# Reading Binder Edits on a FecR Domain

The target is a FecR protein domain-containing protein from Pseudomonadaceae.

Target sequence: MACLRDLFRLAVAGLCLWPVALVAQPLPDPAGYISRVSGEALVTSRGITSELLPGQAVIEGMTLHSGPGGGLAVIFEDGTVMSFGPDSELHLERYRFTPAIGAFALEARFERGTLSIESGAITRLDPDAINLRTPDARVRVRAGHALLKVSR

Starting binder sequence: DEDDDDVEFEVDDDDDDDDVRVYRIKGKDGKPRTFVVKMDNIEKAIKFLKEKGDDDLLRLLKFIQ

Folding the sequences together gives this model.
Amino acid sequence: MACLRDLFRLAVAGLCLWPVALVAQPLPDPAGYISRVSGEALVTSRGITSELLPGQAVIEGMTLHSGPGGGLAVIFEDGTVMSFGPDSELHLERYRFTPAIGAFALEARFERGTLSIESGAITRLDPDAINLRTPDARVRVRAGHALLKVSR
Amino acid sequence: DEDDDDVEFEVDDDDDDDDVRVYRIKGKDGKPRTFVVKMDNIEKAIKFLKEKGDDDLLRLLKFIQ
């Protein structure tokens, strides 16, 4: 009478717990924040382009754009300030500011436009930390205030 | 080869007397395409750029203020 198959359920609960624990990732620490925006300013992050807003976090891998009458400024964690004139494009490749372990870097690709860099603590701690790559040159910015212009 | 677009240049904070220094960096095609201005004082830099007639950099300096 009794179907023995009903009681022969394999209690081997193959719990696929393996991959579930890897779902959460911490947000990257911001390298800095947008302090000012004038006119059109855009950010491209992971292939998505959107409007840049004051107070928005800036992280590695972002590309910042200013339009024909636009401008924008970024304040980095170390106090370095980057300001952009019209028609400017910069890709932030790497930012490290971790004095406890001696890790310092600000690496960016500046493709066109005008850029002002006023260096903060990062260059006092590592004079070689700020490196910009333009289409024509690799520019190392030590301490102080420098302007760059890349012509088309 | 490193993509003939690489010219390495340093912008130092050395103790030169000049308040404003200008560097013109030629690209791989021989044309000066990257310009670097090292400055100690924004007001003096504005005066210098007005004298040279560089409207692009002047606009940037006005934005900074």

Every structure and outcome here is computed, not measured: each effect comes from comparing how a structure prediction model rates the interfaces.

## 1. F35Y, K38V, D54E, L57E

Problem: On the binder's strand 3, F35 pairs with target K149 through the backbone, and K38 reaches the backbone of target A143 and packs on G144. D54, in a loop, forms a salt bridge with target K149, and L57, on helix 2, packs on T114 and K149. Are F35Y, K38V, D54E and L57E tolerated together without loss of predicted affinity?

Solution: No, predicted affinity is lost, by a wide margin, and the parent sequence stays. The model no longer places the binder reliably, so there are no new contacts to read. One plausible factor is L57E, which puts a charge where a greasy side chain packed, but the four edits can't be separated.

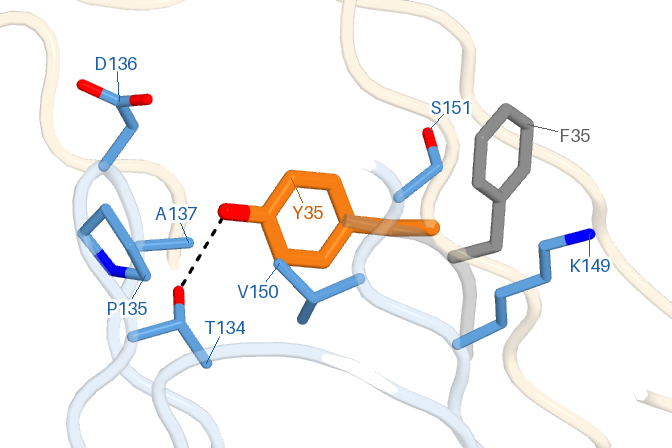
F35Y with target residues T134 to A137 and K149 to S151; the old side chain is gray, the new one orange and the target blue. The close-ups each come from a single predicted structure, whose polar contacts are dashed; the text counts only contacts that most of the models share.

## 2. L60H, F63I

Problem: Both residues sit on helix 2. L60 packs on target S83, F84, T114, L115 and S116. F63 packs on R36, S38, G71, L72 and S83, and its backbone hydrogen-bonds to R36. Would ordering L60H with F63I give me a better binder, by prediction, than I have now?

Solution: No, a worse binder is predicted, and the parent sequence stays. H60 is well occupied, with hydrogen bonds to target S83 and T114, but I63 keeps only faint contact with R36 and P86. The likely reason is that isoleucine is too small to replace the phenylalanine ring, though H60 may contribute.

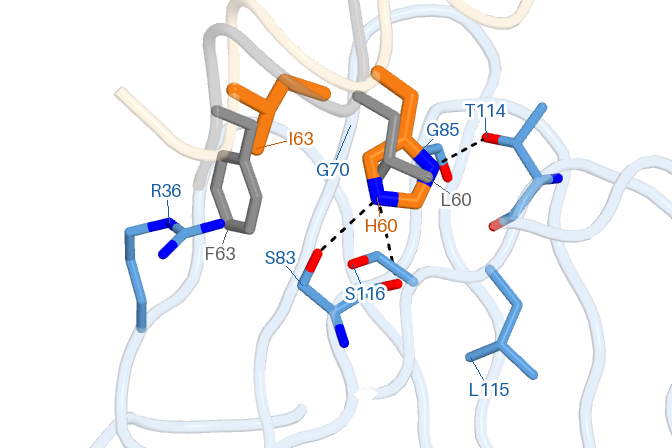
L60H and F63I with target residues R36, G70, S83, G85, T114, L115 and S116.

## 3. M39Q, L57V

Problem: M39, on strand 3, pairs with target H145 through the backbone, while its side chain packs on H145 and L147. L57 packs on target T114 and K149. Does M39Q plus L57V give this binder better predicted affinity for the target than the parent sequence has?

Solution: No, much poorer affinity is predicted, and neither edit is kept. The model finds no dependable placement for this variant. Glutamine is polar and valine is smaller than leucine, so both edits probably weaken greasy packing; which matters more is unknown.

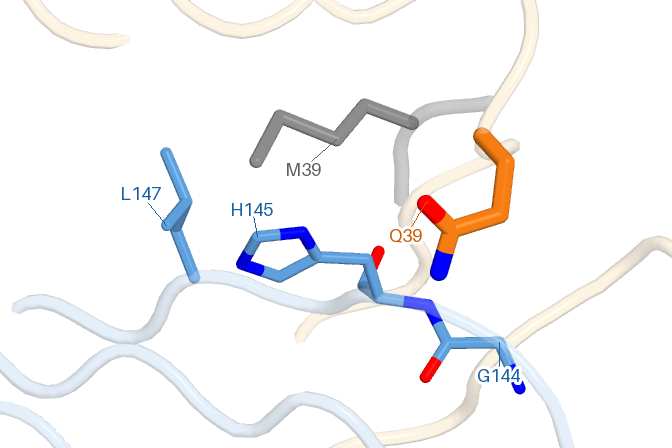
M39Q, laid onto the earlier design's pose, with target residues G144, H145 and L147.

## 4. D5A, F63K

Problem: D5, in the binder's first loop, only grazes target P135 and D136. F63 is the helix 2 ring packed on target R36, S38, G71, L72 and S83. Are D5A and F63K tolerated without loss of predicted affinity?

Solution: Yes, tolerated, with predicted affinity about unchanged; the parent sequence is still the one carried forward. K63 makes only slight contact with R36 and S38, and the salt bridges from binder D6 to R133 and D12 to R142 disappear. The contacts don't explain why so much loss costs so little.

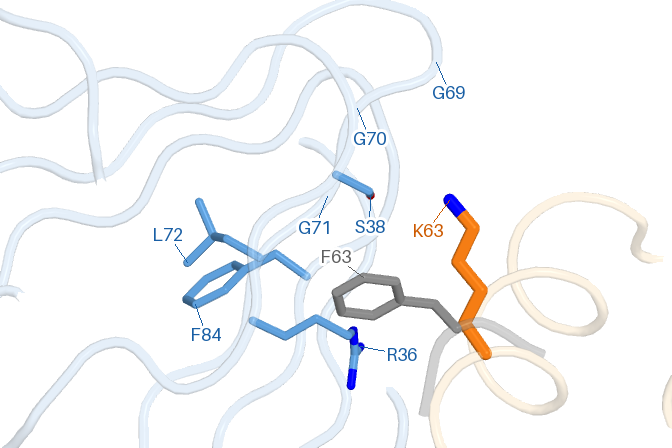
F63K with target residues R36, S38, G69 to L72 and F84.

## 5. L49R

Problem: L49 lies on helix 1 and has only marginal contact with target L147. Would ordering L49R give me a better binder, by prediction, than I have now?

Solution: No, a far worse binder is predicted, and L49 stays. The complex is no longer placed with confidence. So slight a contact can't account for the size of the drop; perhaps a large charged side chain here disturbs the binder's own packing.

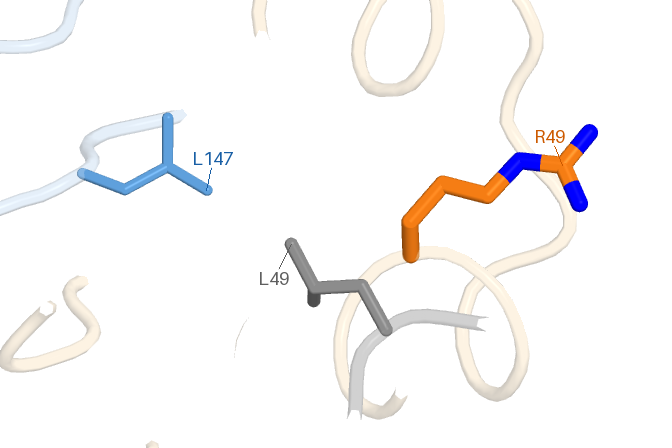
L49R with target residue L147.

## 6. F9Y, L57A

Problem: F9, on strand 1, pairs with target R138 and R140 through its backbone. L57, on helix 2, packs on target T114 and K149. Does F9Y with L57A give this binder better predicted affinity for the target than the parent sequence has?

Solution: No, poorer affinity is predicted, and the parent sequence stays. Y9 keeps both backbone pairings, whereas A57 only skims T114 and L147. The lost packing at 57 is the likelier cause, since alanine is much smaller than leucine, but F9Y isn't cleared.

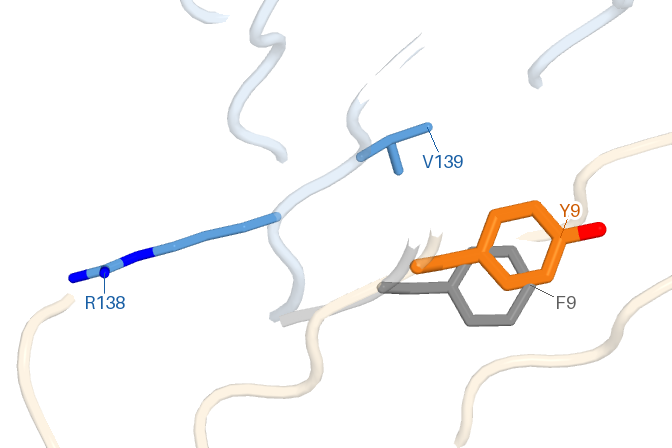
F9Y with target residues R138 and V139.

## 7. D5W, R33H, D56E, L57A

Problem: D5 grazes target P135 and D136. R33, on strand 3, packs on D136, pairs with S151 through the backbone and hydrogen-bonds to the backbone of R152. On helix 2, D56 forms a salt bridge with K149, and L57 packs on T114 and K149. Are D5W, R33H, D56E and L57A tolerated without loss of predicted affinity?

Solution: No, predicted affinity is largely lost, and all four edits are dropped. The pose can't be trusted, so no new contacts can be described. Trimming L57 to alanine again removes greasy bulk, which may contribute, but no single edit can be blamed.

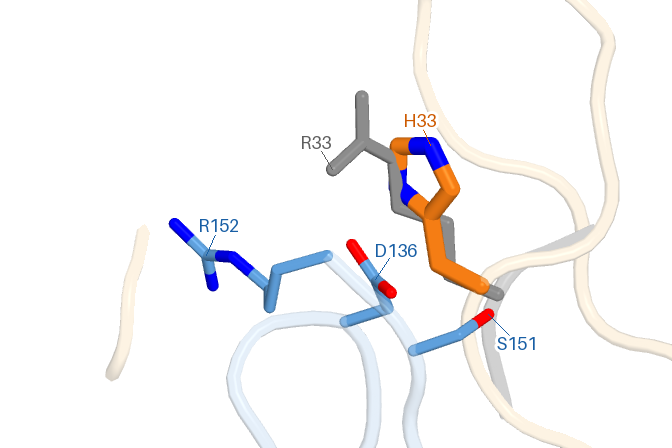
R33H with target residues D136, S151 and R152.

## 8. V7R, F9Y, F35L, L60V

Problem: V7, in the first loop, pairs with target D136 and R138 and packs on A137. F9 pairs with R138 and R140, and F35 with K149, all through the backbone. L60 packs on S83, F84, T114, L115 and S116. Would ordering V7R, F9Y, F35L and L60V together give me a better binder, by prediction, than I have now?

Solution: No, a far worse binder is predicted, and the parent sequence stays. Again the model settles on no reliable arrangement. V7R brings a positive charge near target R138, which would likely be repelled, and L60V shortens a packing side chain; their shares are unknown.

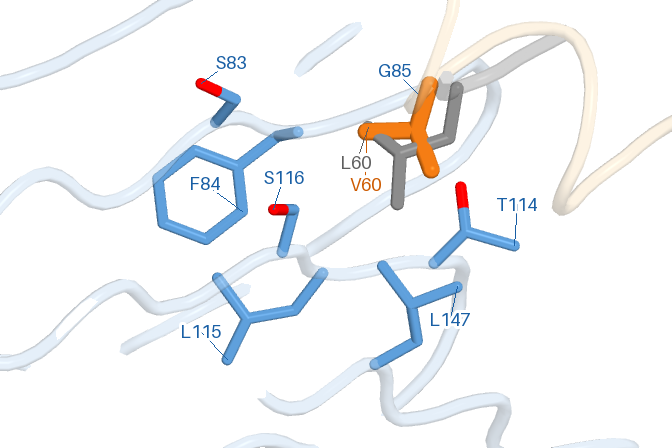
L60V with target residues S83 to G85, T114 to S116 and L147.

## 9. K38F

Problem: K38, on strand 3, hydrogen-bonds through its side chain to the backbone of target A143 and packs on G144. Does K38F give this binder better predicted affinity for the target than the parent sequence has?

Solution: No, poorer affinity is predicted, and K38 stays. F38 packs on target A146 instead. Phenylalanine can't make lysine's hydrogen bond, which probably accounts for part of the drop. Farther off, binder D6 loses its salt bridge with R133, and V7 its backbone pairing.

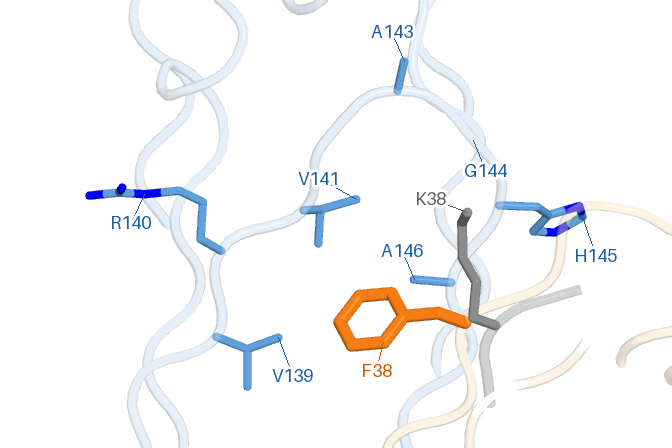
K38F with target residues V139 to V141 and A143 to A146.

## 10. F9V, F63W

Problem: F9, on strand 1, pairs with target R138 and R140 through the backbone. F63, on helix 2, packs on R36, S38, G71, L72 and S83. Are F9V and F63W tolerated without loss of predicted affinity?

Solution: Yes, and predicted affinity even improves, so both edits are carried forward. V9 keeps the same backbone pairings. W63 keeps F63's contacts, adds packing on target A73 and hydrogen-bonds to S38. The larger aromatic side chain, which also has a polar group, likely helps, though F9V may share the credit.

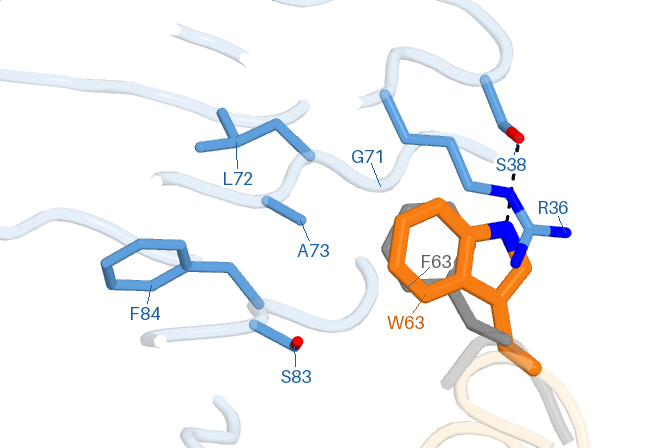
F63W with target residues R36, S38, G71 to A73, S83 and F84.

## 11. V7P, M39F

Problem: In the new parent sequence, V7 pairs with target R138 through the backbone. M39, on strand 3, pairs with H145 and packs on H145 and L147. Would ordering V7P with M39F give me a better binder, by prediction, than I have now?

Solution: Yes, a better binder is predicted, and both edits are carried forward. P7 keeps the R138 pairing and packs on A137. F39 touches the same target residues as M39 did, and its flat ring may suit the aromatic H145. The gain can't be divided between the two.

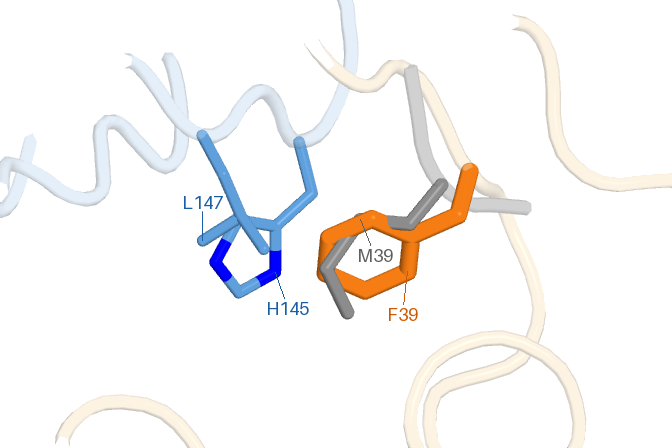
M39F with target residues H145 and L147.

## 12. L57V, W63H

Problem: On helix 2, L57 packs on target T114, L147 and K149. W63 packs on R36, S38, G71, L72 and A73 and hydrogen-bonds to S38. Does L57V with W63H give this binder better predicted affinity for the target than the parent sequence has?

Solution: No, far poorer affinity is predicted, and the parent sequence stays. V57 has no steady target contact, and H63 merely brushes P86. Both replacements are smaller, so the helix probably loses its packing at two points at once.

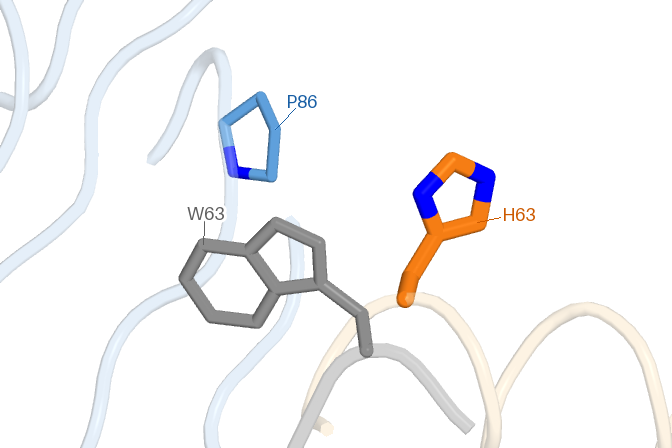
W63H with target residue P86, the old binder laid onto the new pose.

## 13. R59L, L60Y

Problem: R59, on helix 2, packs on target P86. Its neighbor L60 packs on S83, F84, T114, L115 and S116. Are R59L and L60Y tolerated without loss of predicted affinity?

Solution: No, predicted affinity is lost, by a large margin, and neither edit is kept. L59 has no steady contact. Y60 packs on T114, L115, L147, L148 and K149, but no longer on S83, F84 or S116. Tyrosine is probably too bulky for leucine's place, though R59L may also contribute.

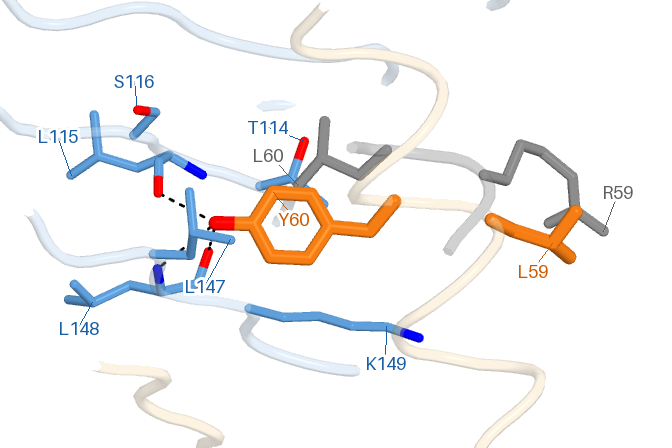
L60Y and R59L with target residues T114 to S116 and L147 to K149, the old binder laid onto the new pose.

## 14. I42F

Problem: I42, on helix 1, has no steady contact with the target. Would ordering I42F give me a better binder, by prediction, than I have now?

Solution: Yes, a better binder is predicted, and F42 is carried forward. It packs on target H145, where an added aromatic ring is a likely source of the gain. This edit was made alone, so the credit is its own, even though V37 and I64 each lose a packing contact.

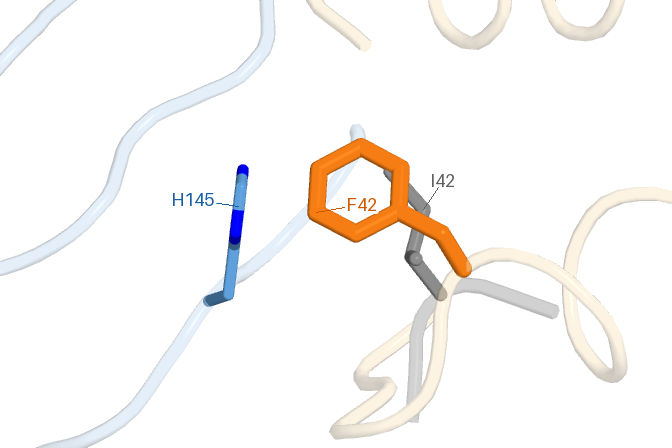
I42F with target residue H145.

## 15. D3E, F35K

Problem: D3, near the start of the binder, hydrogen-bonds through its backbone to target R133. F35, on strand 3, pairs with K149 through the backbone. Does D3E with F35K give this binder better predicted affinity for the target than the parent sequence has?

Solution: No, about equal affinity is predicted, and the parent sequence stays. E3 keeps the R133 bond and adds a salt bridge with R109, while K35 keeps its backbone pairing. That pairing doesn't depend on the side chain, which may be why F35K costs little.

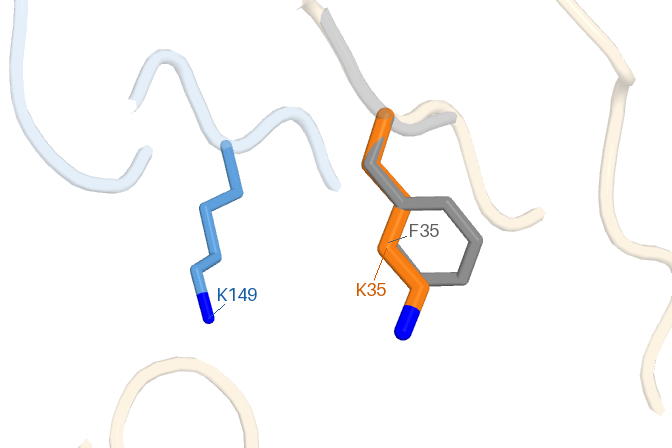
F35K with target residue K149.

## 16. D3E

Problem: Here D3E is made alone, D3 again bonding to target R133 through its backbone. Is D3E tolerated without loss of predicted affinity?

Solution: Yes, tolerated, with predicted affinity about unchanged; D3 remains in the parent sequence. E3 forms a salt bridge with R133 in place of the backbone bond. The two acids carry the same charge, so one contact with R133 probably just replaces another.

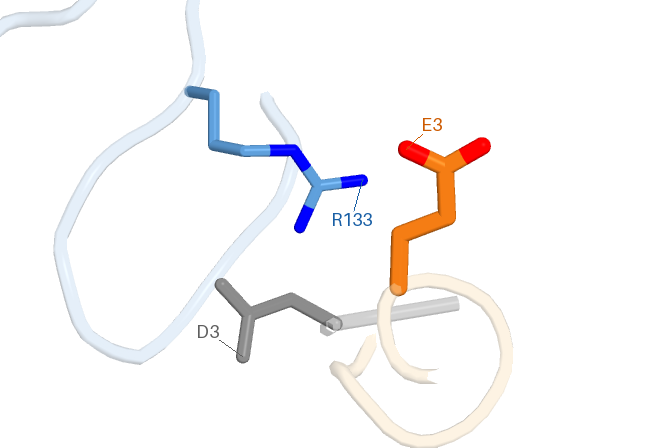
D3E with target residue R133.

## 17. D6L, D12Y, T34V, F35K

Problem: D6, in the first loop, forms a salt bridge with target R133 and packs on D136 and A137. D12, in a later loop, forms one with R142. On strand 3, T34 hydrogen-bonds to T134 and D136, and F35 pairs with K149 through the backbone. Would ordering D6L, D12Y, T34V and F35K give me a better binder, by prediction, than I have now?

Solution: Yes, a better binder is predicted, and all four edits are carried forward. L6 packs on D136, A137 and R138, V34 packs on D136 and A137, and K35 keeps its pairing, but Y12 hardly meets R142. Greasy packing around A137 may outweigh the lost polar contacts, though the edits aren't separated.

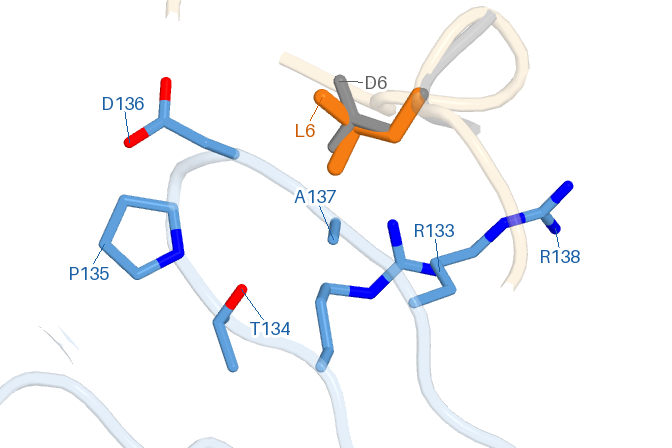
D6L with target residues R133 to R138.

## 18. V9I, I25P, G27N, L57F

Problem: V9, on strand 1, pairs with target R138 and R140 through the backbone. I25, on strand 2, packs on A137, and G27, in a loop, grazes D136. L57 packs on T114, L147 and K149. Does the set V9I, I25P, G27N and L57F give this binder better predicted affinity for the target than the parent sequence has?

Solution: No, poorer affinity is predicted, and the parent sequence stays. F57 keeps L57's contacts and adds L148, but I9 loses its steady contact and P25 only grazes D136. Proline fits poorly within a strand, so I25P is a reasonable suspect, not a proven one.

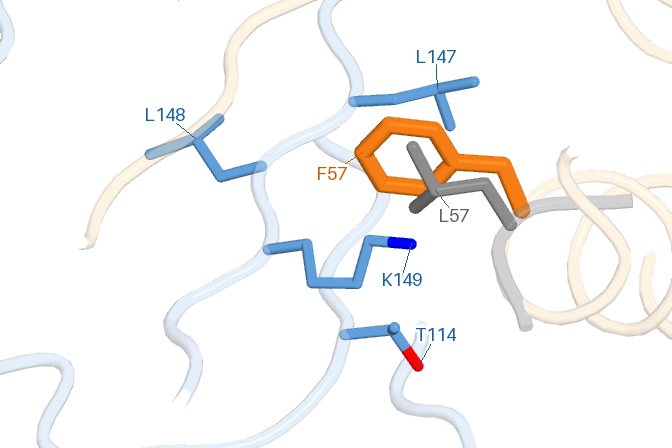
L57F with target residues T114 and L147 to K149.

## The best design and what the target wants

The best design is the parent sequence left standing, the one that took up D6L, D12Y, T34V and F35K. It is predicted to be far better than the start.

Final binder sequence: DEDDDLPEVEVYDDDDDDDVRVYRIKGKDGKPRVKVVKFDNFEKAIKFLKEKGDDDLLRLLKWIQ

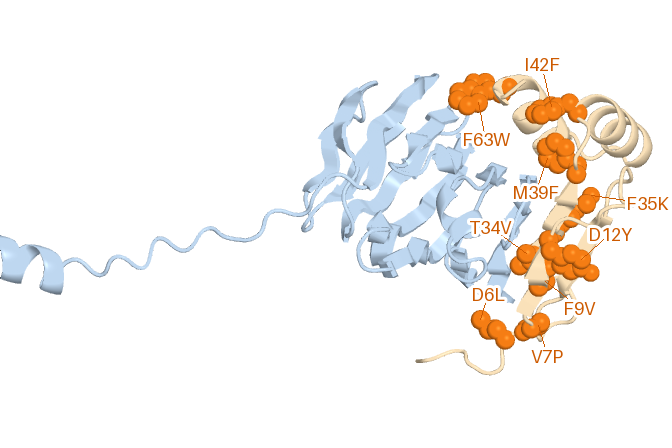
The whole final complex, with the target pale blue, the binder pale orange and the side chains that differ from the start as orange spheres.

The predictions favor a binder whose strands 1 and 3 pair with the target's backbone, at R138 to R142 and at H145 to S151, while helix 2 packs on a greasy patch beside them.

On helix 2, keep leucine at 60: histidine, valine and tyrosine all appear in losing variants. Leucine at 57 also looks safest, since glutamate, valine, alanine and phenylalanine fare no better, though none was tried alone. At 63 a tryptophan is favored over R36, S38 and G71 to A73. Isoleucine and histidine accompany losses, yet lysine came out about even, so this position is less strict than its contacts suggest.

Near target H145, aromatic side chains look useful: F42 helps on its own, and F39 is part of a gain. Near A137, small or greasy side chains at 6, 7 and 34 come with gains, also in combination.

Position 35 tolerates lysine, as its pairing runs through the backbone, but that isn't a free choice, because tyrosine and leucine there sit in failed sets. Keep lysine at 38, where its hydrogen bond to A143 probably counts, and avoid arginine at 49. Acids at 54 and 56 suit target K149, and D3 can be swapped for glutamate with little effect.